# Designing a nanobody against a Flavobacteriaceae DUF1801 protein

The target is a DUF1801 domain-containing protein from Flavobacteriaceae, and the binder is a 119-residue nanobody.

Target sequence: MKTIDGYIDEASEVTIPIISHLRVLIHKASPEITENIKWNSPSFELDGKIICSIMAFKKHVNFMFSHGKQFRDNPNLLVNIGEKFNMKGIKQITKISDLPDDKILIKYIQEAVRFSKGY

Starting nanobody: EVQLVESGGGVVQPGGSLRLSCAASGSMEPISFDAWYRQAPGKQRELVALITRSGRANSADSVKGRFTISRVNAKDTVYLQMNSLRPEDTALYYCYMNTYGKSIFPIYWGQGTLVTVSS

Residues are numbered sequentially along each chain, not by an antibody convention. All structures and changes in binding described here are computed, not measured.

The starting design sits against a largely helical face. In its CDR2, Thr52, Arg53 and Ser54 hydrogen-bond to target Asp9, Arg53 forms a salt bridge with Asp5, and Arg56 bonds to the backbone of Asp9 and Ala11. Binder Leu50 rests on target Glu13, Ile16 and Pro17, and Asn58 on Glu13. From CDR1, Phe33 covers target Ile16 and Ser20. From CDR3, Tyr100 meets target Arg23, and Phe105 lies against Val24 and Lys28. Every mutation below is in the binder, and the starting design is the first lead.

1. Should Phe33Leu and Ser103Gly be adopted, the target is predicted to be held more weakly. The variant has no reliable docked position. Ser103 has no lasting contact to lose, so the likelier cause is that leucine covers target Ile16 and Ser20 less fully than a ring, although glycine could also loosen CDR3.

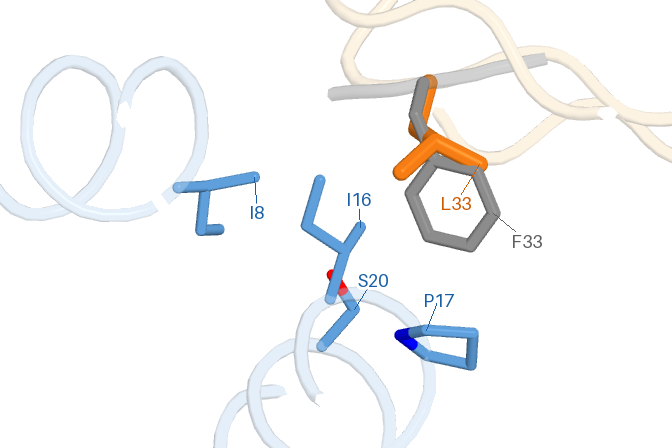
Phe33Leu overlaid on the lead's pose near target Ile8, Ile16, Pro17 and Ser20, with the old side chain gray, the new one orange and target residues blue. Throughout, dashed lines are the polar contacts of just the one model drawn; the text counts only contacts that most of the models share.

2. With Arg53Gly and Phe105Asp, the complex is predicted to stay about as stable as before. Position 53 gives up its salt bridge to target Asp5 and its backbone bond to Asp9, while position 105 leaves Val24 and Lys28. These contacts appear dispensable, perhaps because exposed ion pairs gain little over contact with water. The lead is unchanged.

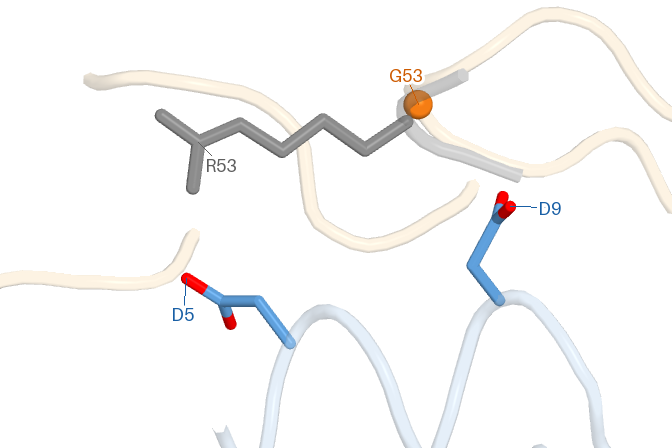
Arg53Gly beside target Asp5 and Asp9.

3. The binder bearing Leu50Thr is expected to engage the target less tightly than the current lead does. Leucine lies against target Glu13, Ile16 and Pro17, whereas the threonine variant finds no dependable pose. The shorter, more polar side chain probably covers this nonpolar patch poorly.

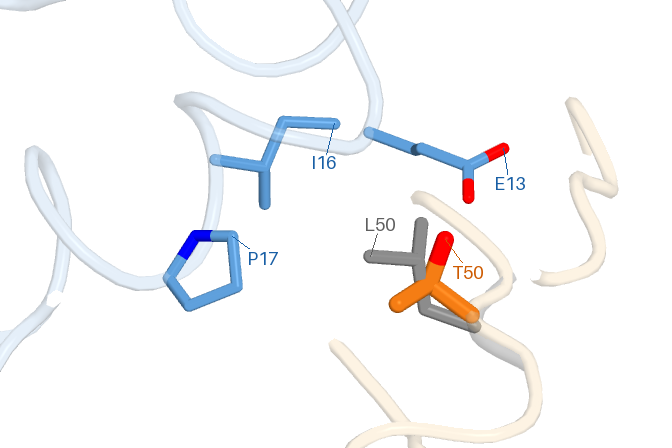
Leu50Thr overlaid on the lead's pose near target Glu13, Ile16 and Pro17.

4. Benchmarked against the current lead, the variant with Ser32His and Ile107Asp ranks higher for predicted binding. Ser32 only grazes the target, but histidine packs against Ile8 and Ser20 and hydrogen-bonds to Ser20 and Arg23. Position 107 makes no lasting contact with either side chain, so the histidine is the likelier source of the gain. Elsewhere, binder Leu47 meets target Glu13, binder Asp61 comes near that same negative charge, and Arg53 loses its backbone bond to Asp9. Both mutations are carried forward.

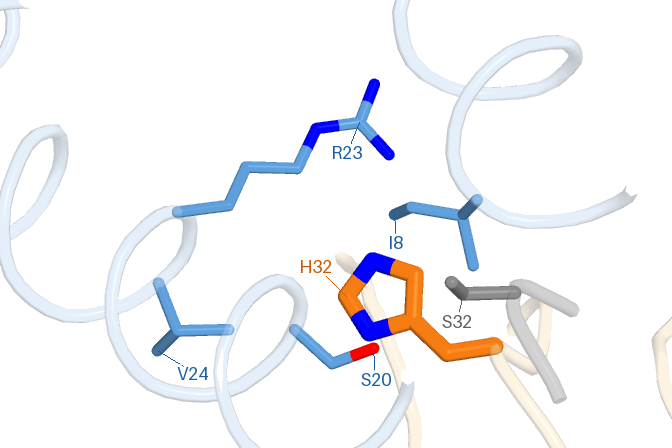
Ser32His among target Ile8, Ser20, Arg23 and Val24.

5. Following Leu50Glu, Arg56Lys, Asn58Ser and Pro106Gly, the complex shows severely impaired binding in the prediction. No clear pose emerges. In the lead, Leu50 covers target Ile16 and Pro17, Arg56 grips the backbone of Asp9 and Ala11, Asn58 meets Glu13, and Pro106 touches Val24. A carboxylate on a nonpolar patch near Glu13 is a plausible liability, but blame cannot be divided among the four.

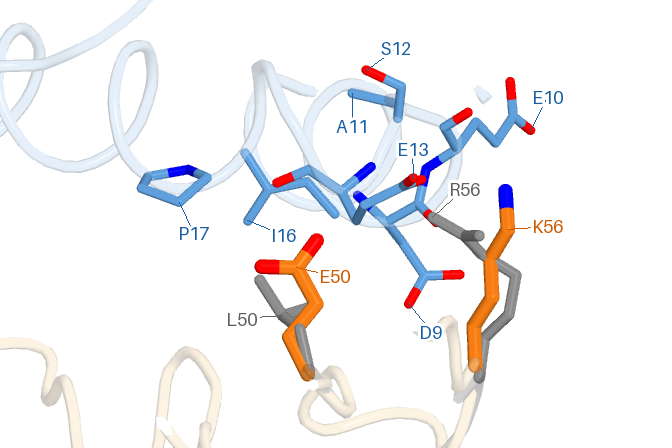
Arg56Lys and Leu50Glu overlaid on the lead's pose beside target Asp9 through Glu13, Ile16 and Pro17.

6. The combination of His32Glu, Phe33Trp, Thr52Asn and Arg56Tyr is likely a major setback for predicted binding. The variant cannot be placed with confidence. It replaces the side chains that bond to target Ser20, Arg23, Asp9 and Ala11, and enlarges the ring over Ile16 and Pro17. Any of these changes could be responsible.

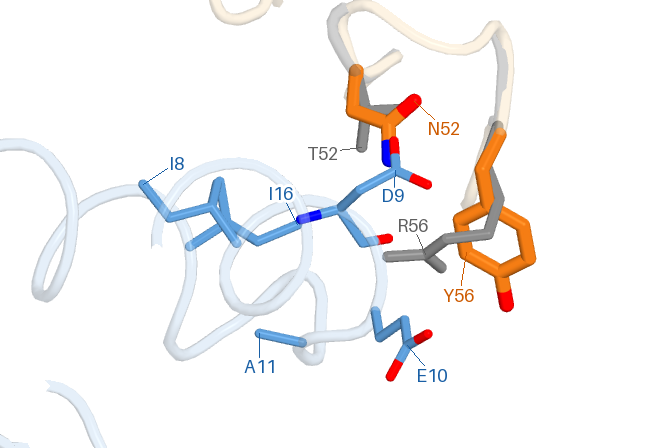
Arg56Tyr and Thr52Asn overlaid on the lead's pose near target Ile8, Asp9, Glu10, Ala11 and Ile16.

7. Should Phe33Arg be adopted, the target is expected to be held far more weakly. In the current lead the ring rests on target Ile16 and Pro17, and with arginine the docking becomes uncertain. This single mutation shows that position 33 matters, probably because the hydrocarbon surface opposite cannot compensate a buried charge.

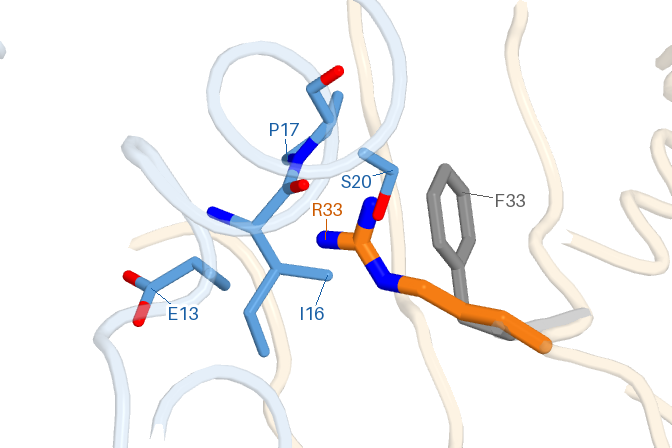
Phe33Arg overlaid on the lead's pose near target Glu13, Ile16, Pro17 and Ser20.

8. Owing to Phe33Ala and Tyr100Val, the modelled complex weakens sharply. It has no well-defined arrangement. Alanine removes the ring over target Ile16 and Pro17. Valine lacks both the reach and the hydroxyl of Tyr100, which in this lead lies against target Arg23 and His27 and hydrogen-bonds to Glu35. Both losses may contribute.

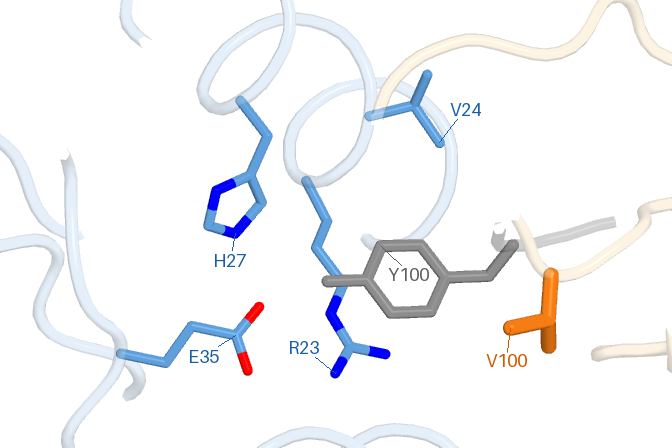
Tyr100Val overlaid on the lead's pose near target Arg23, Val24, His27 and Glu35.

9. The binder bearing Phe105Tyr and Pro106Glu is predicted to engage the target much less tightly than the current lead does. Again no pose is convincing. Phe105 has no lasting contact in this lead, while Pro106 rests on target Val24. Replacing proline may therefore be the costlier change, since it frees the loop backbone and brings a charge toward a nonpolar residue.

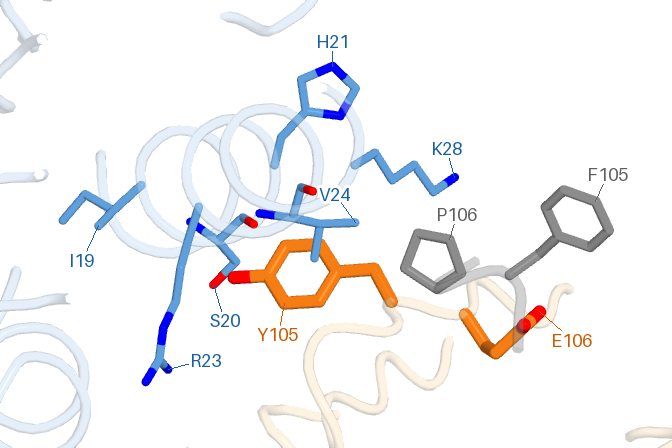
Phe105Tyr and Pro106Glu overlaid on the lead's pose near target Ser20, Arg23, Val24 and Lys28.

10. Benchmarked against the current lead, the variant with Leu50His, Thr52Gln, Arg56Thr and Ser59Lys ranks far lower for predicted binding. Its position on the target is unresolved. Ser59 only brushes target Glu13, but the other mutations disturb the packing on Ile16 and Pro17 and the bonds to Asp9 and Ala11. Any attraction between the new lysine and Glu13 seems insufficient to compensate.

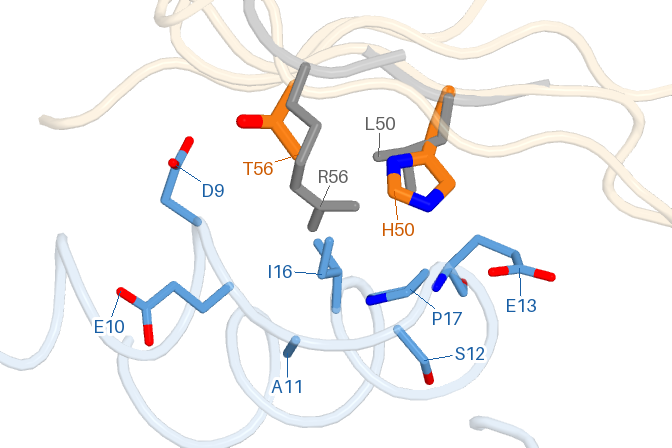
Arg56Thr and Leu50His overlaid on the lead's pose beside target Asp9 through Glu13, Ile16 and Pro17.

11. Following Arg56Lys and Tyr100Thr, computed binding is greatly impaired. The variant lacks a reliable pose. Lysine keeps the charge but not the broad guanidinium group suited to bridging the backbone of target Asp9 and Ala11. Threonine is probably too short to replace tyrosine at His27 and Glu35, so both ends of the interface may suffer.

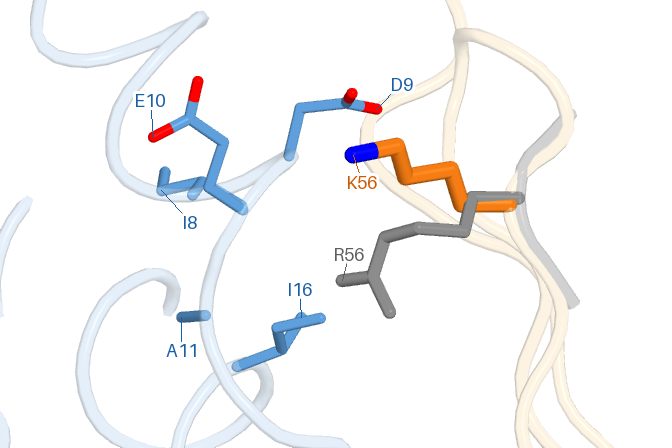
Arg56Lys overlaid on the lead's pose near target Ile8, Asp9, Glu10, Ala11 and Ile16.

12. Ser54Ala is likely an improvement in predicted binding. Serine hydrogen-bonds to target Asp9, whereas alanine simply packs against it. Since binder Thr52 also bonds to Asp9, the serine hydroxyl may not repay the cost of shedding its water. Ala54 joins the lead.

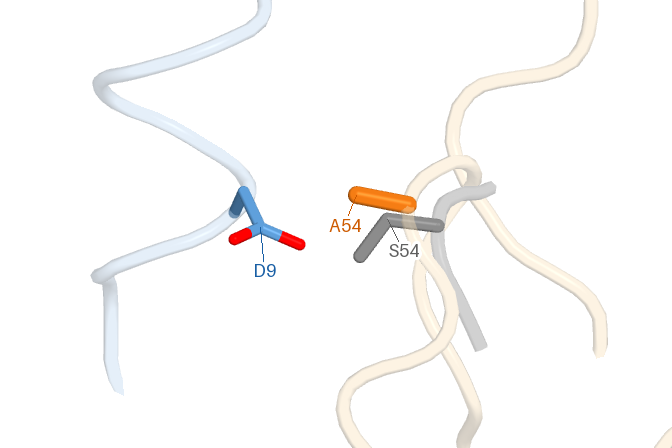
Ser54Ala beside target Asp9.

13. Should Thr99Val and Tyr100Leu be adopted, the target is predicted to be held far more weakly. Leucine still touches target Arg23 but loses His27 and the bond to Glu35. Position 99 loses a glancing contact with Val24, and binder Phe33 gains one with Ser20. Nonpolar bulk alone appears not to replace the tyrosine in this pose.

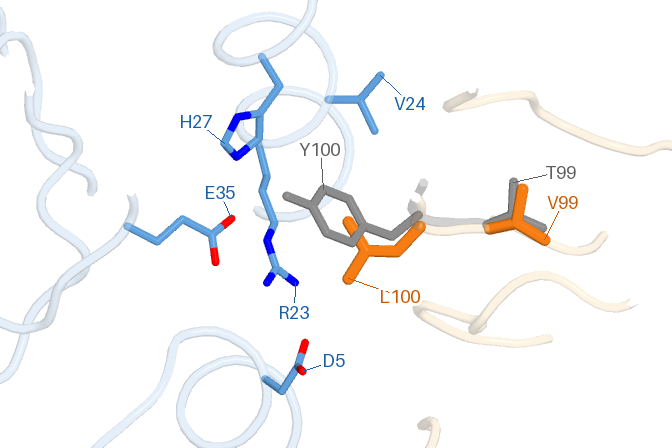
Tyr100Leu and Thr99Val near target Asp5, Arg23, Val24, His27 and Glu35.

14. Owing to Thr99Ala and Tyr100Thr, the modelled complex weakens. Alanine grazes target Val24 as Thr99 does, but Thr100 retains none of the tyrosine's contacts, which probably explains the decline. The contacts do not explain why this loss is milder than that of variant 13.

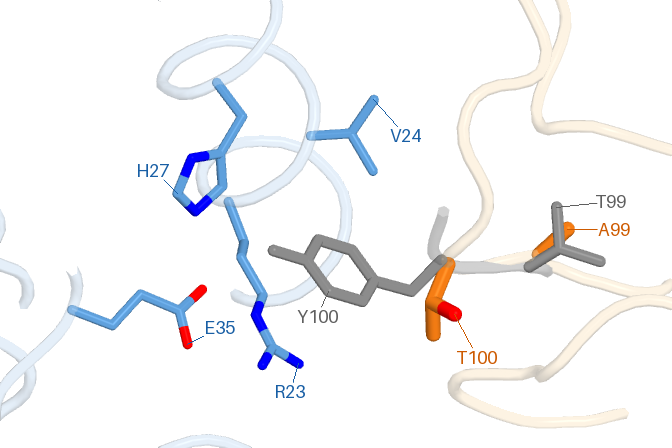
Tyr100Thr and Thr99Ala near target Arg23, Val24, His27 and Glu35.

15. The binder bearing Pro30Ile, Arg53Phe, Ala54Gly and Asn58Val is expected to engage the target more tightly than the current lead does. Val58 extends the asparagine's contact with target Glu13 to Ile16 and Pro17, a good match for a nonpolar side chain. Phe53 packs against Asp5 in place of the salt bridge, Gly54 bonds to Asp9 through its backbone, and position 30 stays out of steady contact. The pose also shifts. Binder His32 trades packing on target Ile8 and Ser20 for packing and a hydrogen bond at Asp5, and Phe33 moves from Ile16 toward Ser20. No single mutation can be credited, and all four are carried forward.

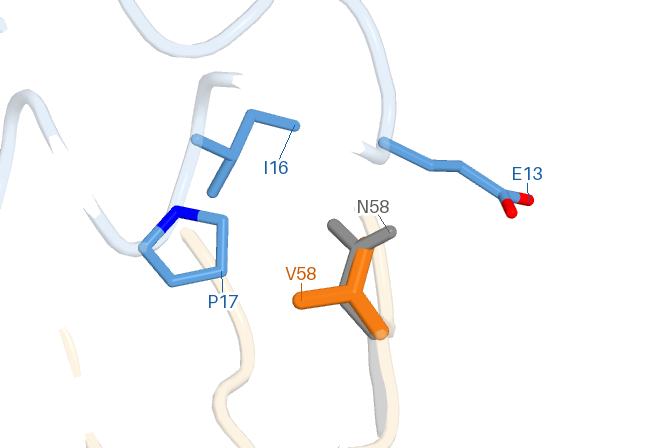
Asn58Val beside target Glu13, Ile16 and Pro17, with the previous binder overlaid on the new pose.

16. Benchmarked against the current lead, the variant with Thr52Arg, Gly54Leu, Arg56Tyr and Val58Ile ranks far lower for predicted binding. No dependable pose remains. In the lead, Thr52 fits against target Ile8 and Ile16 and, like Gly54 and Arg56, bonds to Asp9, while Val58 covers Glu13, Ile16 and Pro17. Larger side chains probably crowd this close-fitting region, and tyrosine cannot reproduce arginine's bonding.

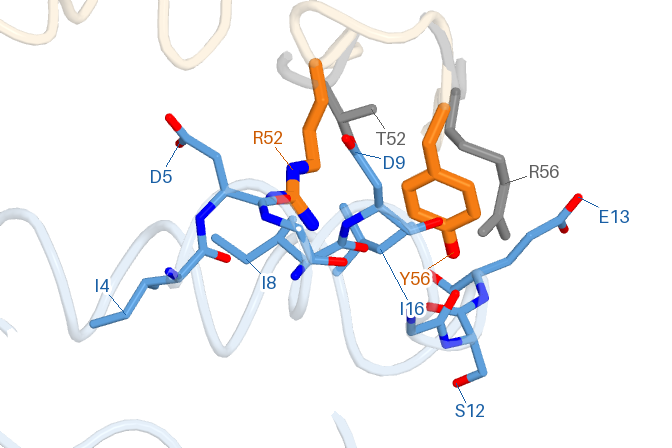
Arg56Tyr and Thr52Arg overlaid on the lead's pose near target Asp5, Ile8, Asp9, Ala11, Glu13 and Ile16.

The best design overall is variant 15, which has a confidently modelled interface and far better predicted binding than the start. Its net mutations are Pro30Ile, Ser32His, Arg53Phe, Ser54Gly, Asn58Val and Ile107Asp.

Final nanobody: EVQLVESGGGVVQPGGSLRLSCAASGSMEIIHFDAWYRQAPGKQRELVALITFGGRAVSADSVKGRFTISRVNAKDTVYLQMNSLRPEDTALYYCYMNTYGKSIFPDYWGQGTLVTVSS

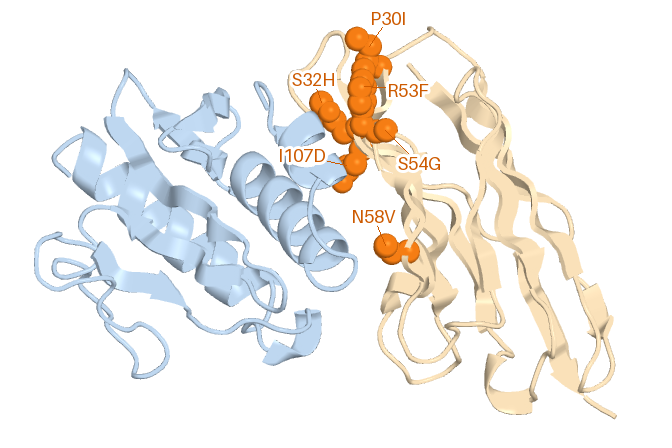
The whole final complex, with the target pale blue, the binder pale orange and side chains that differ from the start as orange spheres.

Against this target, the predictions favor a compact hydrogen-bonding group around Asp9 and Ala11. The binder supplies it with threonine at 52, a small residue at 54 and arginine at 56. Every variant replacing Arg56 fares much worse, although each carries other mutations too. Target Asp5 does not appear to need a salt bridge, and accepts binder His32 and Phe53.

The predictions also favor nonpolar cover along target Ile16, Pro17, Ser20 and Val24, provided in the final design by binder Val58, Leu47 and Phe33. Farther along, binder Phe105 meets target His27 and Glu35, and Asp107 forms a salt bridge with Lys28. Leu50, Tyr100 and Pro106 are not among the final steady contacts, but variants replacing them in earlier poses all lose predicted binding, so keeping them is prudent. The changes to avoid are a charged or smaller residue at 33, a polar one at 50, and bulky replacements at 52 and 54.